Interviewer: The target is a DUF4397 domain-containing protein from Armatimonadota.

Target sequence: MKMNFWWKAGLCVFLAASLTACGGGGGGGRTASKPRIRFVNASPDSTALTYSIDGSVEASAIPYLGLSDKFKDKDPDSYDLSVREDAGSEDLDAVVGSFSNEKEYLITTVGLEAYGAEPVKRARIVSPEIDLTVPNGTKSRIYVLHGFLRATGFDTPNIDLRNPGDNPQYKVENIDFGSIGTLTIDASTQTFVARRTGTESVYATQTFTFDAGGIYLAIVGGIEGGSAPLDPKITFIKIN

Starting minibinder sequence: SIIERFQEIMEQRDLPKRELIKLFFRLVQEAEEELEEELEEDGDEEDREEERREFEEAFREIFREVQELN

The predicted pose of the binder on its target:
């Protein structure tokens, strides 16, 4: 069942359009801000990706560990989302996504094409919700996407992103595959490790300088035991 | 069965690395399905977990070797 939220968003759009017709100057101020979306390729064995919404291409040429250009407004609604390789003729995945006012979404492909129809590890769309509200002027916000895969095994272990050592200043723990965690730090240069939750097994380390007021996506990606470009790595990307 | 899977990869070692990686994961998935079917016939949970670990170690070594081909 769709949330009643869609009816409210639809009504707001109608009222905003009426105000615009009446004078052109009254728009936007009291209506809820539209959802914003952006596309991400975190599928290690995929080439450049094309995303479609309701059968129409929205973004293309998105390489592994890449994003579409900018967040774009979308009316609040439920949409048919699909993804294929630029050169492919068949969808890797197709799902229904619902976008709500005042929210932002990272429409992301995770997993491997090689896993075919396997429900968790296959190439598939996830759409984690984020918040682009600028953090406090001395802080940075990091959204940590778990896109990391084991070479073998029947599970997708959870990961942590944290400072190294026994007593980390910053950490976000127990992130499920295909999900995000959120971390807020003082703007600074930090070194982070990605670890299997509950162990000292470090998959990747990365040093990065985070700007005050910045919002970042951290893609923890690659394949355990992989070599470049499939090696385990943490990729930080400023998204605001 | 592990030896046969590795030989299949070696017969196609001229493929680009991306295609070898796809082949590896396809073969792993097939081998995992076969292993789980065999383990369902065996009632000892401790032995099943040991066989899963041995399977994972063997295929992890194959993955490392496949990546070294190119």
């Amino acid at each position: 069942m769709k949330m009643n939220f869609w009816w409210k968003a639809g009504l707001c759009v109608f009222l905003a359009a009426s105000l615009t017709a009446c004078g052109g100057g009254g728009g936007g101020g009291r209506t809820a801000s539209k959802p914003r979306i952006r596309f991400v390729n975190a599928s290690p064995d995929s080439t450049a990706l094309t995303y479609s919404i309701d059968g129409s291409v929205e973004a293309s040429a998105i390489p592994y560990l890449g994003l579409s250009d900018k967040f774009k407004d979308k009316d609040p609604d439920s949409y048919d989302l699909s993804v294929r390789e630029d050169a492919g003729s068949e969808d890797l995945d197709a799902v229904v996504g619902s976008f709500s006012n005042e929210k932002e979404y990272l429409i992301t492909t995770v997993g491997l094409e090689a896993y075919g129809a396997e429900p968790v590890k296959r190439a598939r769309i996830v759409s984690p919700e984020i918040d682009l509200t600028v953090p406090n002027g001395t802080k940075s916000r990091i959204y940590v996407l778990h896109g990391f895969l084991r070479a073998t095994g029947f599970d997708t272990p959870n990961i942590d992103l944290r400072n190294p050592g026994d007593n980390p200043q910053y950490k976000v723990e127990n992130i499920d595959f295909g999900s995000i965690g959120t971390l807020t730090i003082d703007a600074s240069t930090q070194t982070f490790v990605a670890r299997r939750t509950g162990t000292e097994s470090v998959y990747a380390t990365q040093t990065f300088t985070f700007d005050a007021g910045g919002i970042y996506l951290a893609i923890v990606g690659g394949i355990e035991g992989g070599s470049a470009p499939l090696d385990p790595k943490i990729t930080f990307i400023k998204i605001n | 069965s592990i030896i046969e899977r590795f030989q299949e990869i070696m017969e196609q070692r001229d493929l680009p690395k991306r295609e070898l990686i796809k082949l590896f994961f396809r073969l792993v998935q097939e081998a995992e399905e076969e292993l789980e079917e065999e383990l369902e016939e065996d009632g000892d949970e401790e032995d099943r977990e040991e066989e899963r670990r041995e399977f994972e170690e063997a295929f992890r070594e194959i993955f490392r070797e496949v990546q070294e081909l190119n």

Designer: Every structure and outcome here comes from prediction rather than measurement.

Interviewer: The first trial changes the binder with R18N, K22R, F63L and Q67E. Does predicted binding survive intact?

Designer: No, it is predicted to weaken sharply. In the starting design, our baseline, R18 and K22 form salt bridges with target E85 and E113, F63 rests against target A151, I223, G225 and G226, and Q67 hydrogen-bonds to target G225 and S227. The variant has no reliable pose, so the cause stays open.

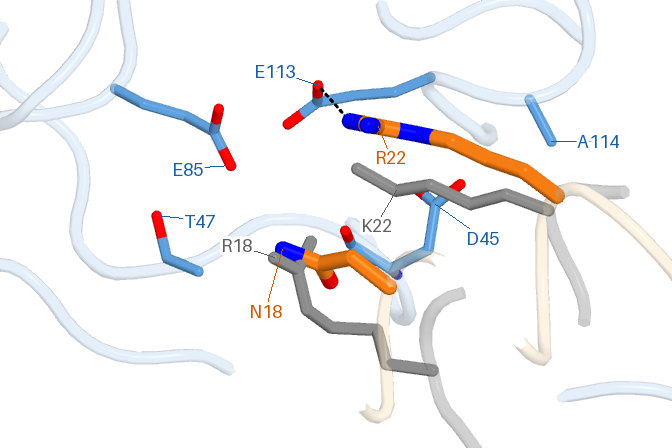
K22R and R18N, with old side chains gray, new ones orange, and target D45, T47, E85, E113 and A114 blue. Each close-up shows one of several predicted models, with close polar atoms joined by dashes; the text follows the consensus of the predictions, so the two can differ.

Interviewer: Would a variant with K22R and V28H be expected to bind better or worse than the baseline?

Designer: Better, by prediction, and it becomes the baseline. R22 keeps the salt bridge to target E113 and also reaches E85 and the D45 backbone, plausibly because arginine spreads its hydrogen-bond donors more widely than lysine. H28 retains valine's contact with target T152 while adding hydrogen bonds to that residue's backbone and to target Y115. Either change could account for the gain.

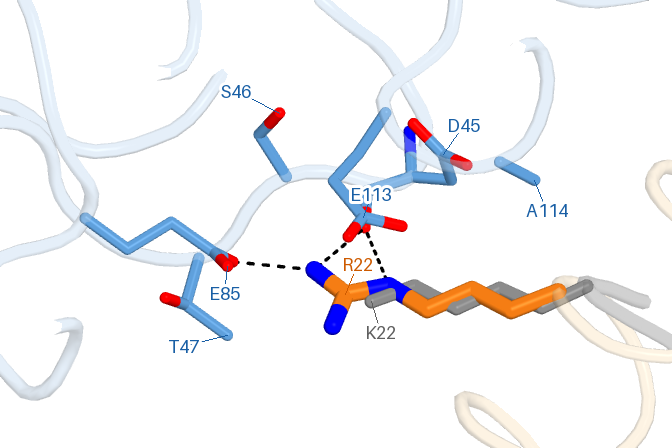
K22R beside target D45, E85, E113 and A114.

Interviewer: Do R22N and Q29M do anything to predicted binding?

Designer: Yes, they weaken it greatly in the model, leaving no dependable pose. Asparagine lacks the reach and charge R22 offers the target's acidic residues, and methionine's side chain cannot replace Q29's hydrogen bond to the target Y115 backbone. Both losses may matter.

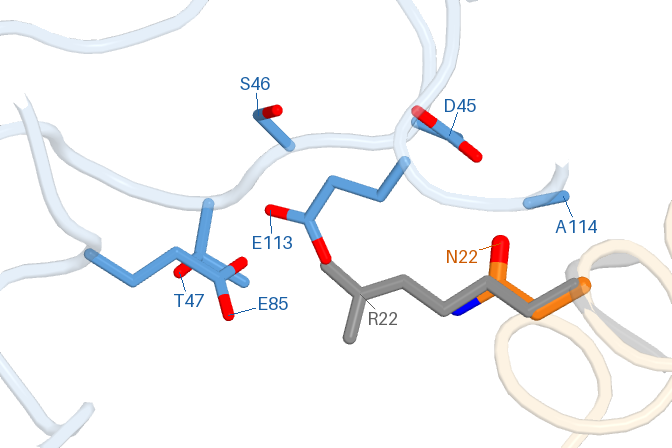
R22N with target D45, E85, E113 and A114.

Interviewer: Sort R18Y with F24A: stronger binder, weaker binder, or no change?

Designer: A much weaker predicted binder. Baseline R18 contacts target S46 and T47, while F24 lies against target T152. Alanine would remove most of that packing, and tyrosine may fit poorly at 18, but the variant's placement is too uncertain to tell.

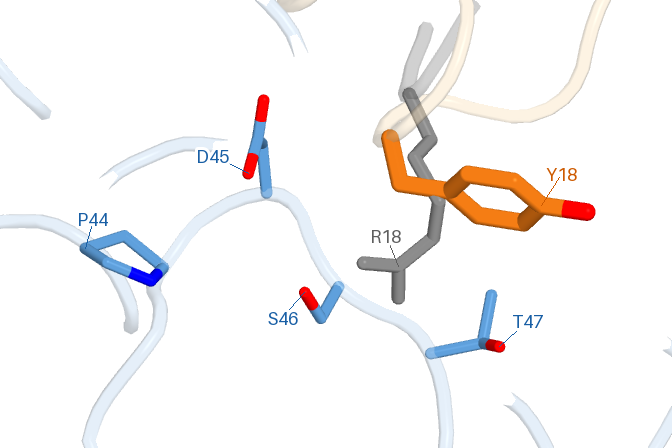
R18Y near target P44, D45, S46 and T47.

Interviewer: Choose a label for F24M, F25K, R26K and R52Y together: beneficial, detrimental, or neutral.

Designer: Strongly detrimental, the prediction says. Baseline F24, R26 and R52 meet target T152, E113 and F154 respectively, and F25 nestles among target L112, Y115, A151 and I223. Burying lysine's charge in that hydrophobic patch is a likely cost, though no trustworthy pose confirms it.

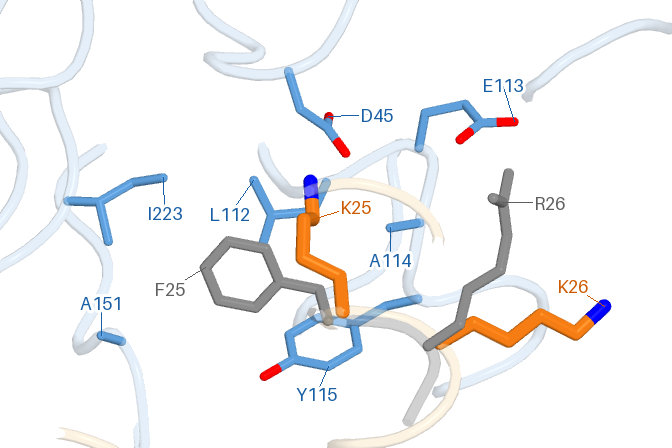
F25K and R26K laid onto the baseline pose, with target L112, E113, Y115, A151 and I223.

Interviewer: Before I put R18G and R26Q on the order sheet, are they expected to hurt binding?

Designer: Yes, predicted binding suffers badly, with no settled pose. Glycine removes the side chain lying against target T47 and can loosen binder helix 2. Neutral glutamine cannot keep R26's salt bridge to target E113. Either might contribute.

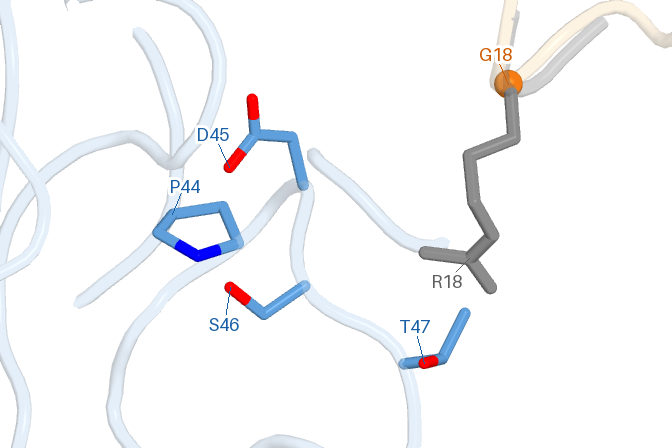
R18G laid onto the baseline pose beside target P44 through T47.

Interviewer: Does modelled binding come through E56D and F63D intact?

Designer: No, the model has it weakening severely. On binder helix 3, E56 pairs with target R150, and F63 covers the patch around target A151 and I223. The new contacts are unresolved, but aspartate may be too short at 56 and too polar at 63.

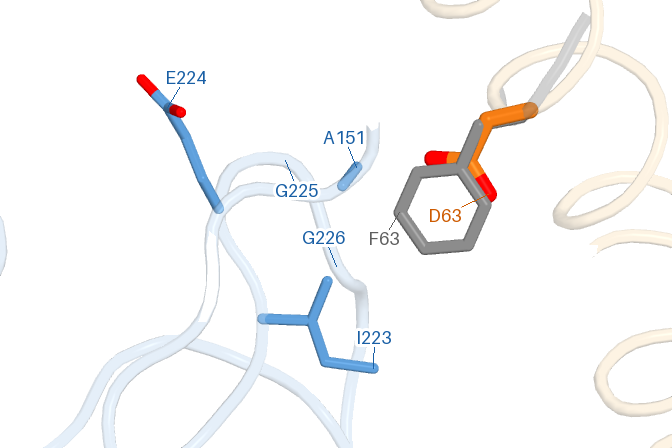
F63D overlaid on the baseline pose, with target A151 and I223 through G226.

Interviewer: Would R22Q, F25L, R26Q and F55R make predicted binding better or worse?

Designer: Worse than the baseline, as computed. The glutamines remove charges facing target E113, leucine offers less surface than F25, and arginine replaces a ring that touches target F154. Without a reliable pose, these remain possible explanations.

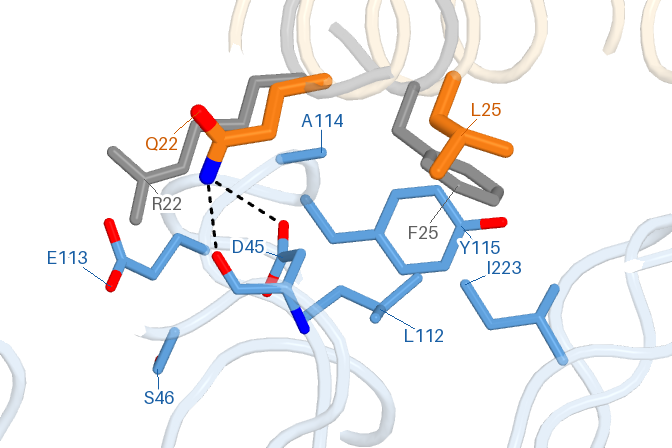
R22Q and F25L with target D45, L112, E113, Y115 and I223.

Interviewer: Do R22F and F63E affect binding at all in the model?

Designer: Yes, they are predicted to weaken it greatly. Phenylalanine cannot make R22's salt bridges to target E85 and E113, while glutamate brings charge to F63's nonpolar seat. Both look chemically mismatched, although the variant cannot be placed with confidence.

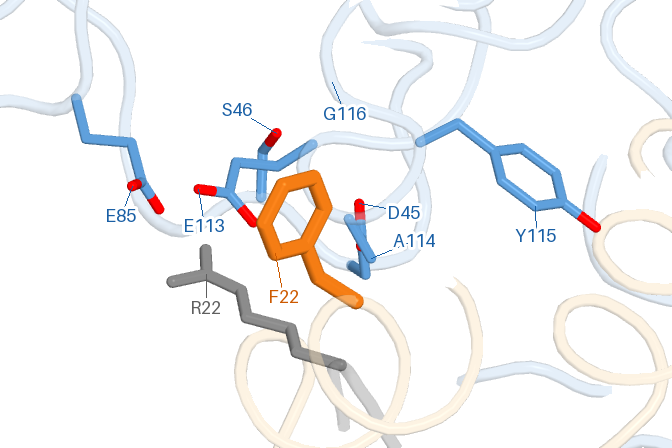
R22F overlaid on the baseline pose near target D45, E85, E113 and A114.

Interviewer: Which bin takes Q29E with R60S: stronger, weaker, or no change?

Designer: Stronger predicted binder, and the new baseline. Q29 hydrogen-bonds to the target Y115 backbone, whereas E29 engages the backbone of target G116, A117 and E118. A loop's backbone NH groups can cradle a carboxylate well. S60 removes a positive charge near target R150 and hydrogen-bonds to target T152. The trial doesn't separate these effects.

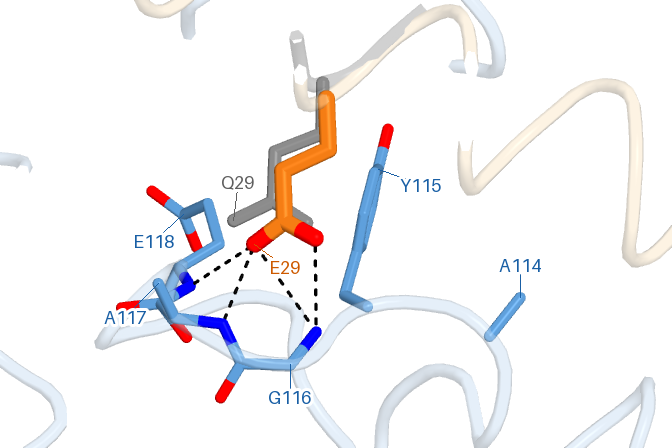
Q29E beside target A114 through E118.

Interviewer: How would you label R18S with E32D: beneficial, detrimental, or neutral?

Designer: Highly detrimental in the prediction. Baseline R18 hydrogen-bonds to the target S46 backbone, and E32 pairs with target K121 while touching F154. The shorter replacements may fall short of those partners, but their positions are uncertain.

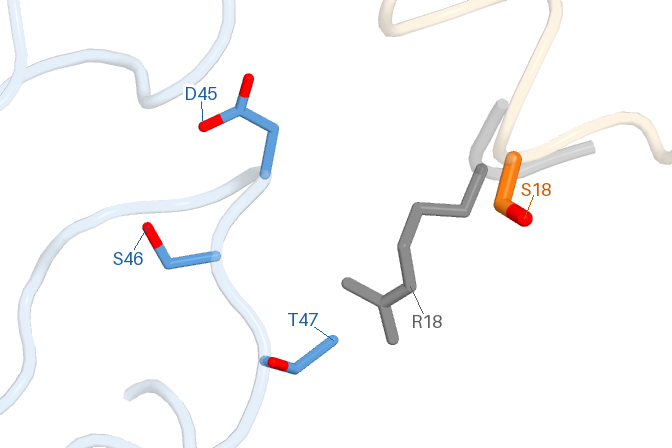
R18S laid onto the baseline pose with target D45, S46 and T47.

Interviewer: Suppose I order F55Y with F63V. Should I expect binding to suffer?

Designer: Yes, heavily, according to the model, which finds no convincing pose. Tyrosine adds a hydroxyl where F55 meets target F154. Valine is less suited to a helix and probably cannot span F63's contacts with target A151, I223, G225 and G226.

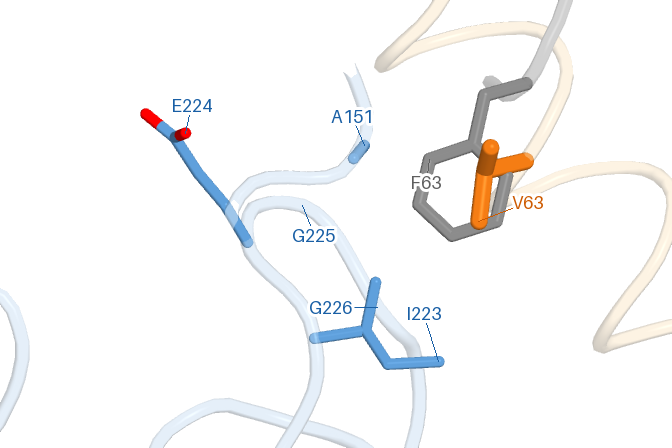
F63V with target A151 and I223 through G226.

Interviewer: Does predicted binding survive R18L, F24Y, E33Y and E36Q?

Designer: Yes, and it is predicted to improve, so all four enter the baseline. L18 rests on target D45 instead of engaging S46 and T47. Y24 trades packing against target T152 for a hydrogen bond to the A151 backbone. Where E33 has no lasting contact, Y33 lies against target A117 and F154 and hydrogen-bonds to the E118 backbone. Q36 still touches target F154, though binder L35, R52 and F55 no longer do. The tyrosines plausibly help, but no change is isolated here.

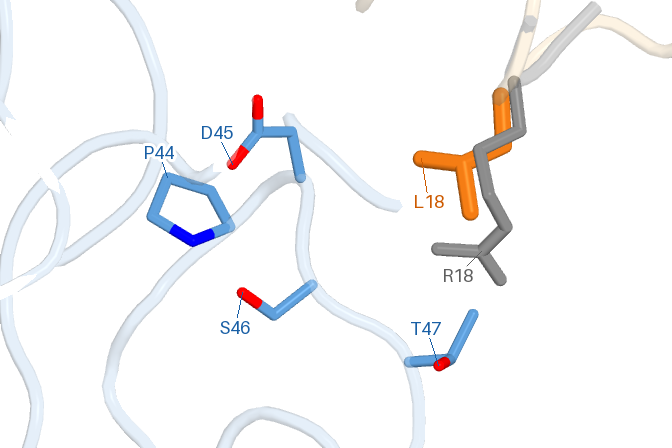
R18L beside target P44 through T47.

Interviewer: Would E37A with S60L be expected to bind better or worse?

Designer: Neither; the prediction is about the same, and the baseline stays. Binder position 37 has no stable target contact either way. S60 only grazes target T152 in this baseline, and leucine's closer packing there brings no evident gain.

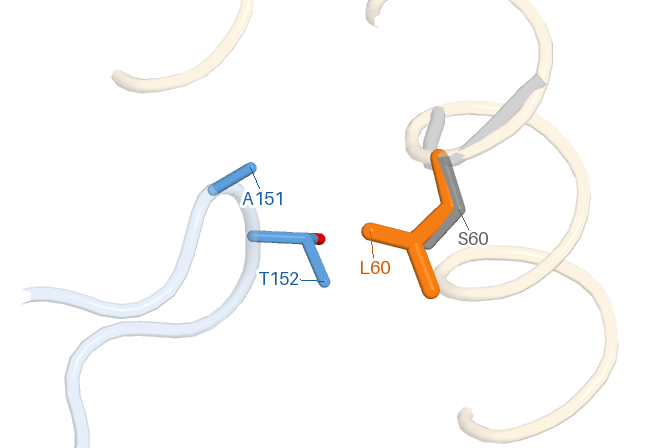
S60L near target A151 and T152.

Interviewer: Do F25K, E29Y, E32Q and F63Y do anything to modelled binding?

Designer: Yes, it is predicted to fall steeply. Lysine again puts charge at F25's hydrophobic site, and tyrosine removes the E29 carboxylate facing the target backbone. The other changes alter residues touching target F154 and I223. With the pose unresolved, none can be singled out.

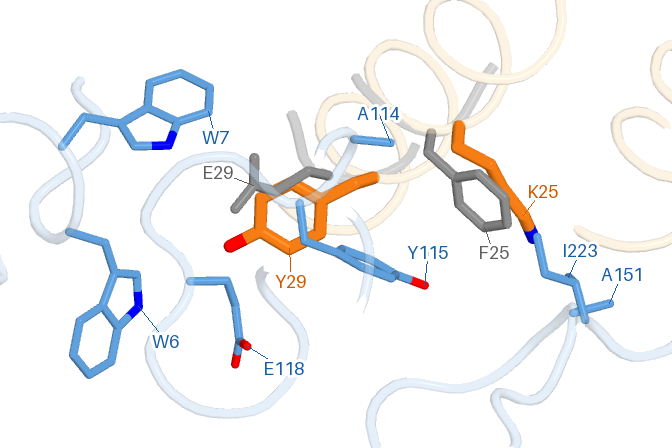
E29Y and F25K with target residues including Y115, E118, A151 and I223.

Interviewer: Sort S60L with R64K: stronger, weaker, or no change?

Designer: No real change in predicted binding, so neither is kept. L60 only brushes target A151, T152 and E224, and neither arginine nor lysine at binder position 64 holds a target contact.

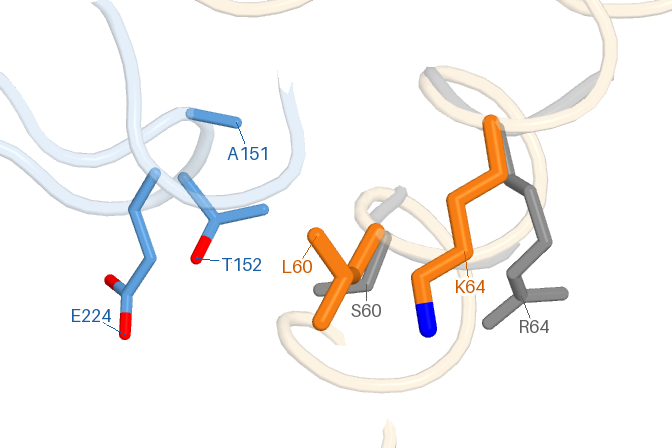
S60L and R64K with target A151, T152 and E224.

Interviewer: Is E41K with S60L beneficial, detrimental, or neutral?

Designer: Neutral, as computed, and the baseline stands. Binder position 41 has no persistent target partner with either charge. L60 settles against target T152, again without apparent benefit.

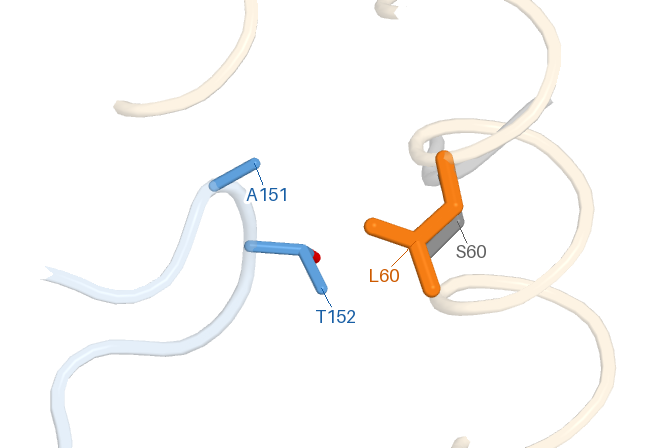
S60L alongside target A151 and T152.

Interviewer: Before Y24F with S60L goes on the order sheet, does the pair hurt predicted binding?

Designer: Yes, predicted binding suffers. Without the hydroxyl, F24 loses the hydrogen bond to the target A151 backbone and scarcely reaches that residue. Binder Y33 also loses its bond to the target E118 backbone. Since S60L appears neutral in its other pairings, Y24F is the likely cause.

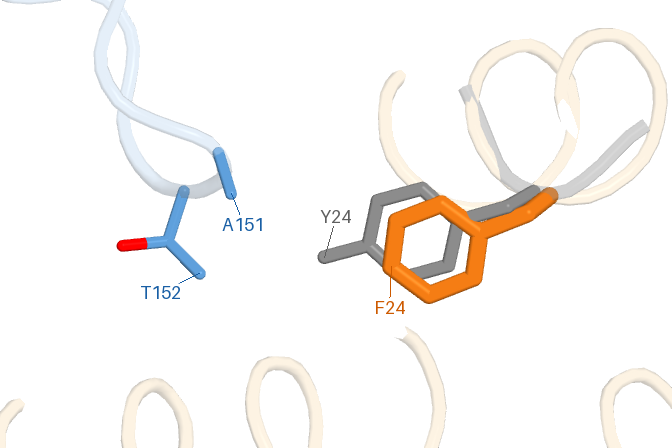
Y24F beside target A151 and T152.

Interviewer: Which design is best overall?

Designer: The one carrying R18L, K22R, F24Y, V28H, Q29E, E33Y, E36Q and R60S. It is predicted to bind far better than the start, with a confidently modelled interface.

Final sequence: SIIERFQEIMEQRDLPKLELIRLYFRLHEEAEYELQEELEEDGDEEDREEERREFEEAFSEIFREVQELN

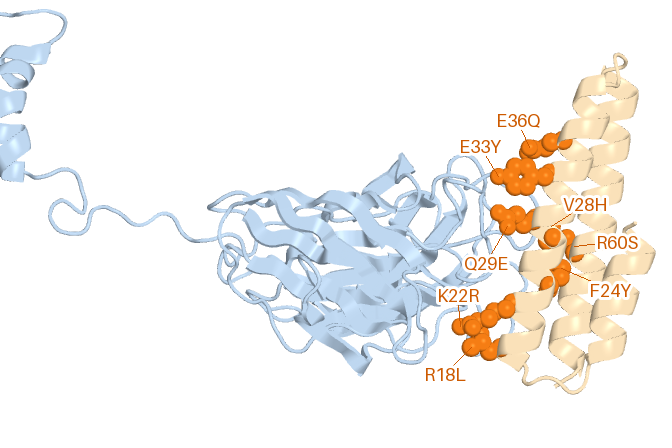
The final complex, with the target pale blue, the binder pale orange and side chains that differ from the start as orange spheres.

Interviewer: What does this target want from a binder?

Designer: The predictions favor two helices presenting hydrophobic rings and polar partners to a site made mostly of loops. Binder F25 and F63 cover the patch around target A151 and I223, supported by I21 against target L230 and F59 against target T152. Arginines at 22 and 26 suit target E113, with R22 also reaching E85, while binder E56 complements target R150.

They also favor side chains that hydrogen-bond to the target's loop backbone: Y24 to A151, H28 to G153, E29 to G116 through E118, Y33 to E118, and Q67 to G225 and S227. The Y24 hydroxyl has the most direct support. Binder position 18 accepts leucine, so arginine is not essential there, and the changes tried at 37, 41 and 64 matter little, as does leucine in place of S60.

Because the changes come in groups, the cautions are inferences. The predictions favor avoiding charged or smaller side chains at 25 and 63, uncharged ones at 22 and 26, and the loss of the hydroxyl at 24 or the carboxylate at 29.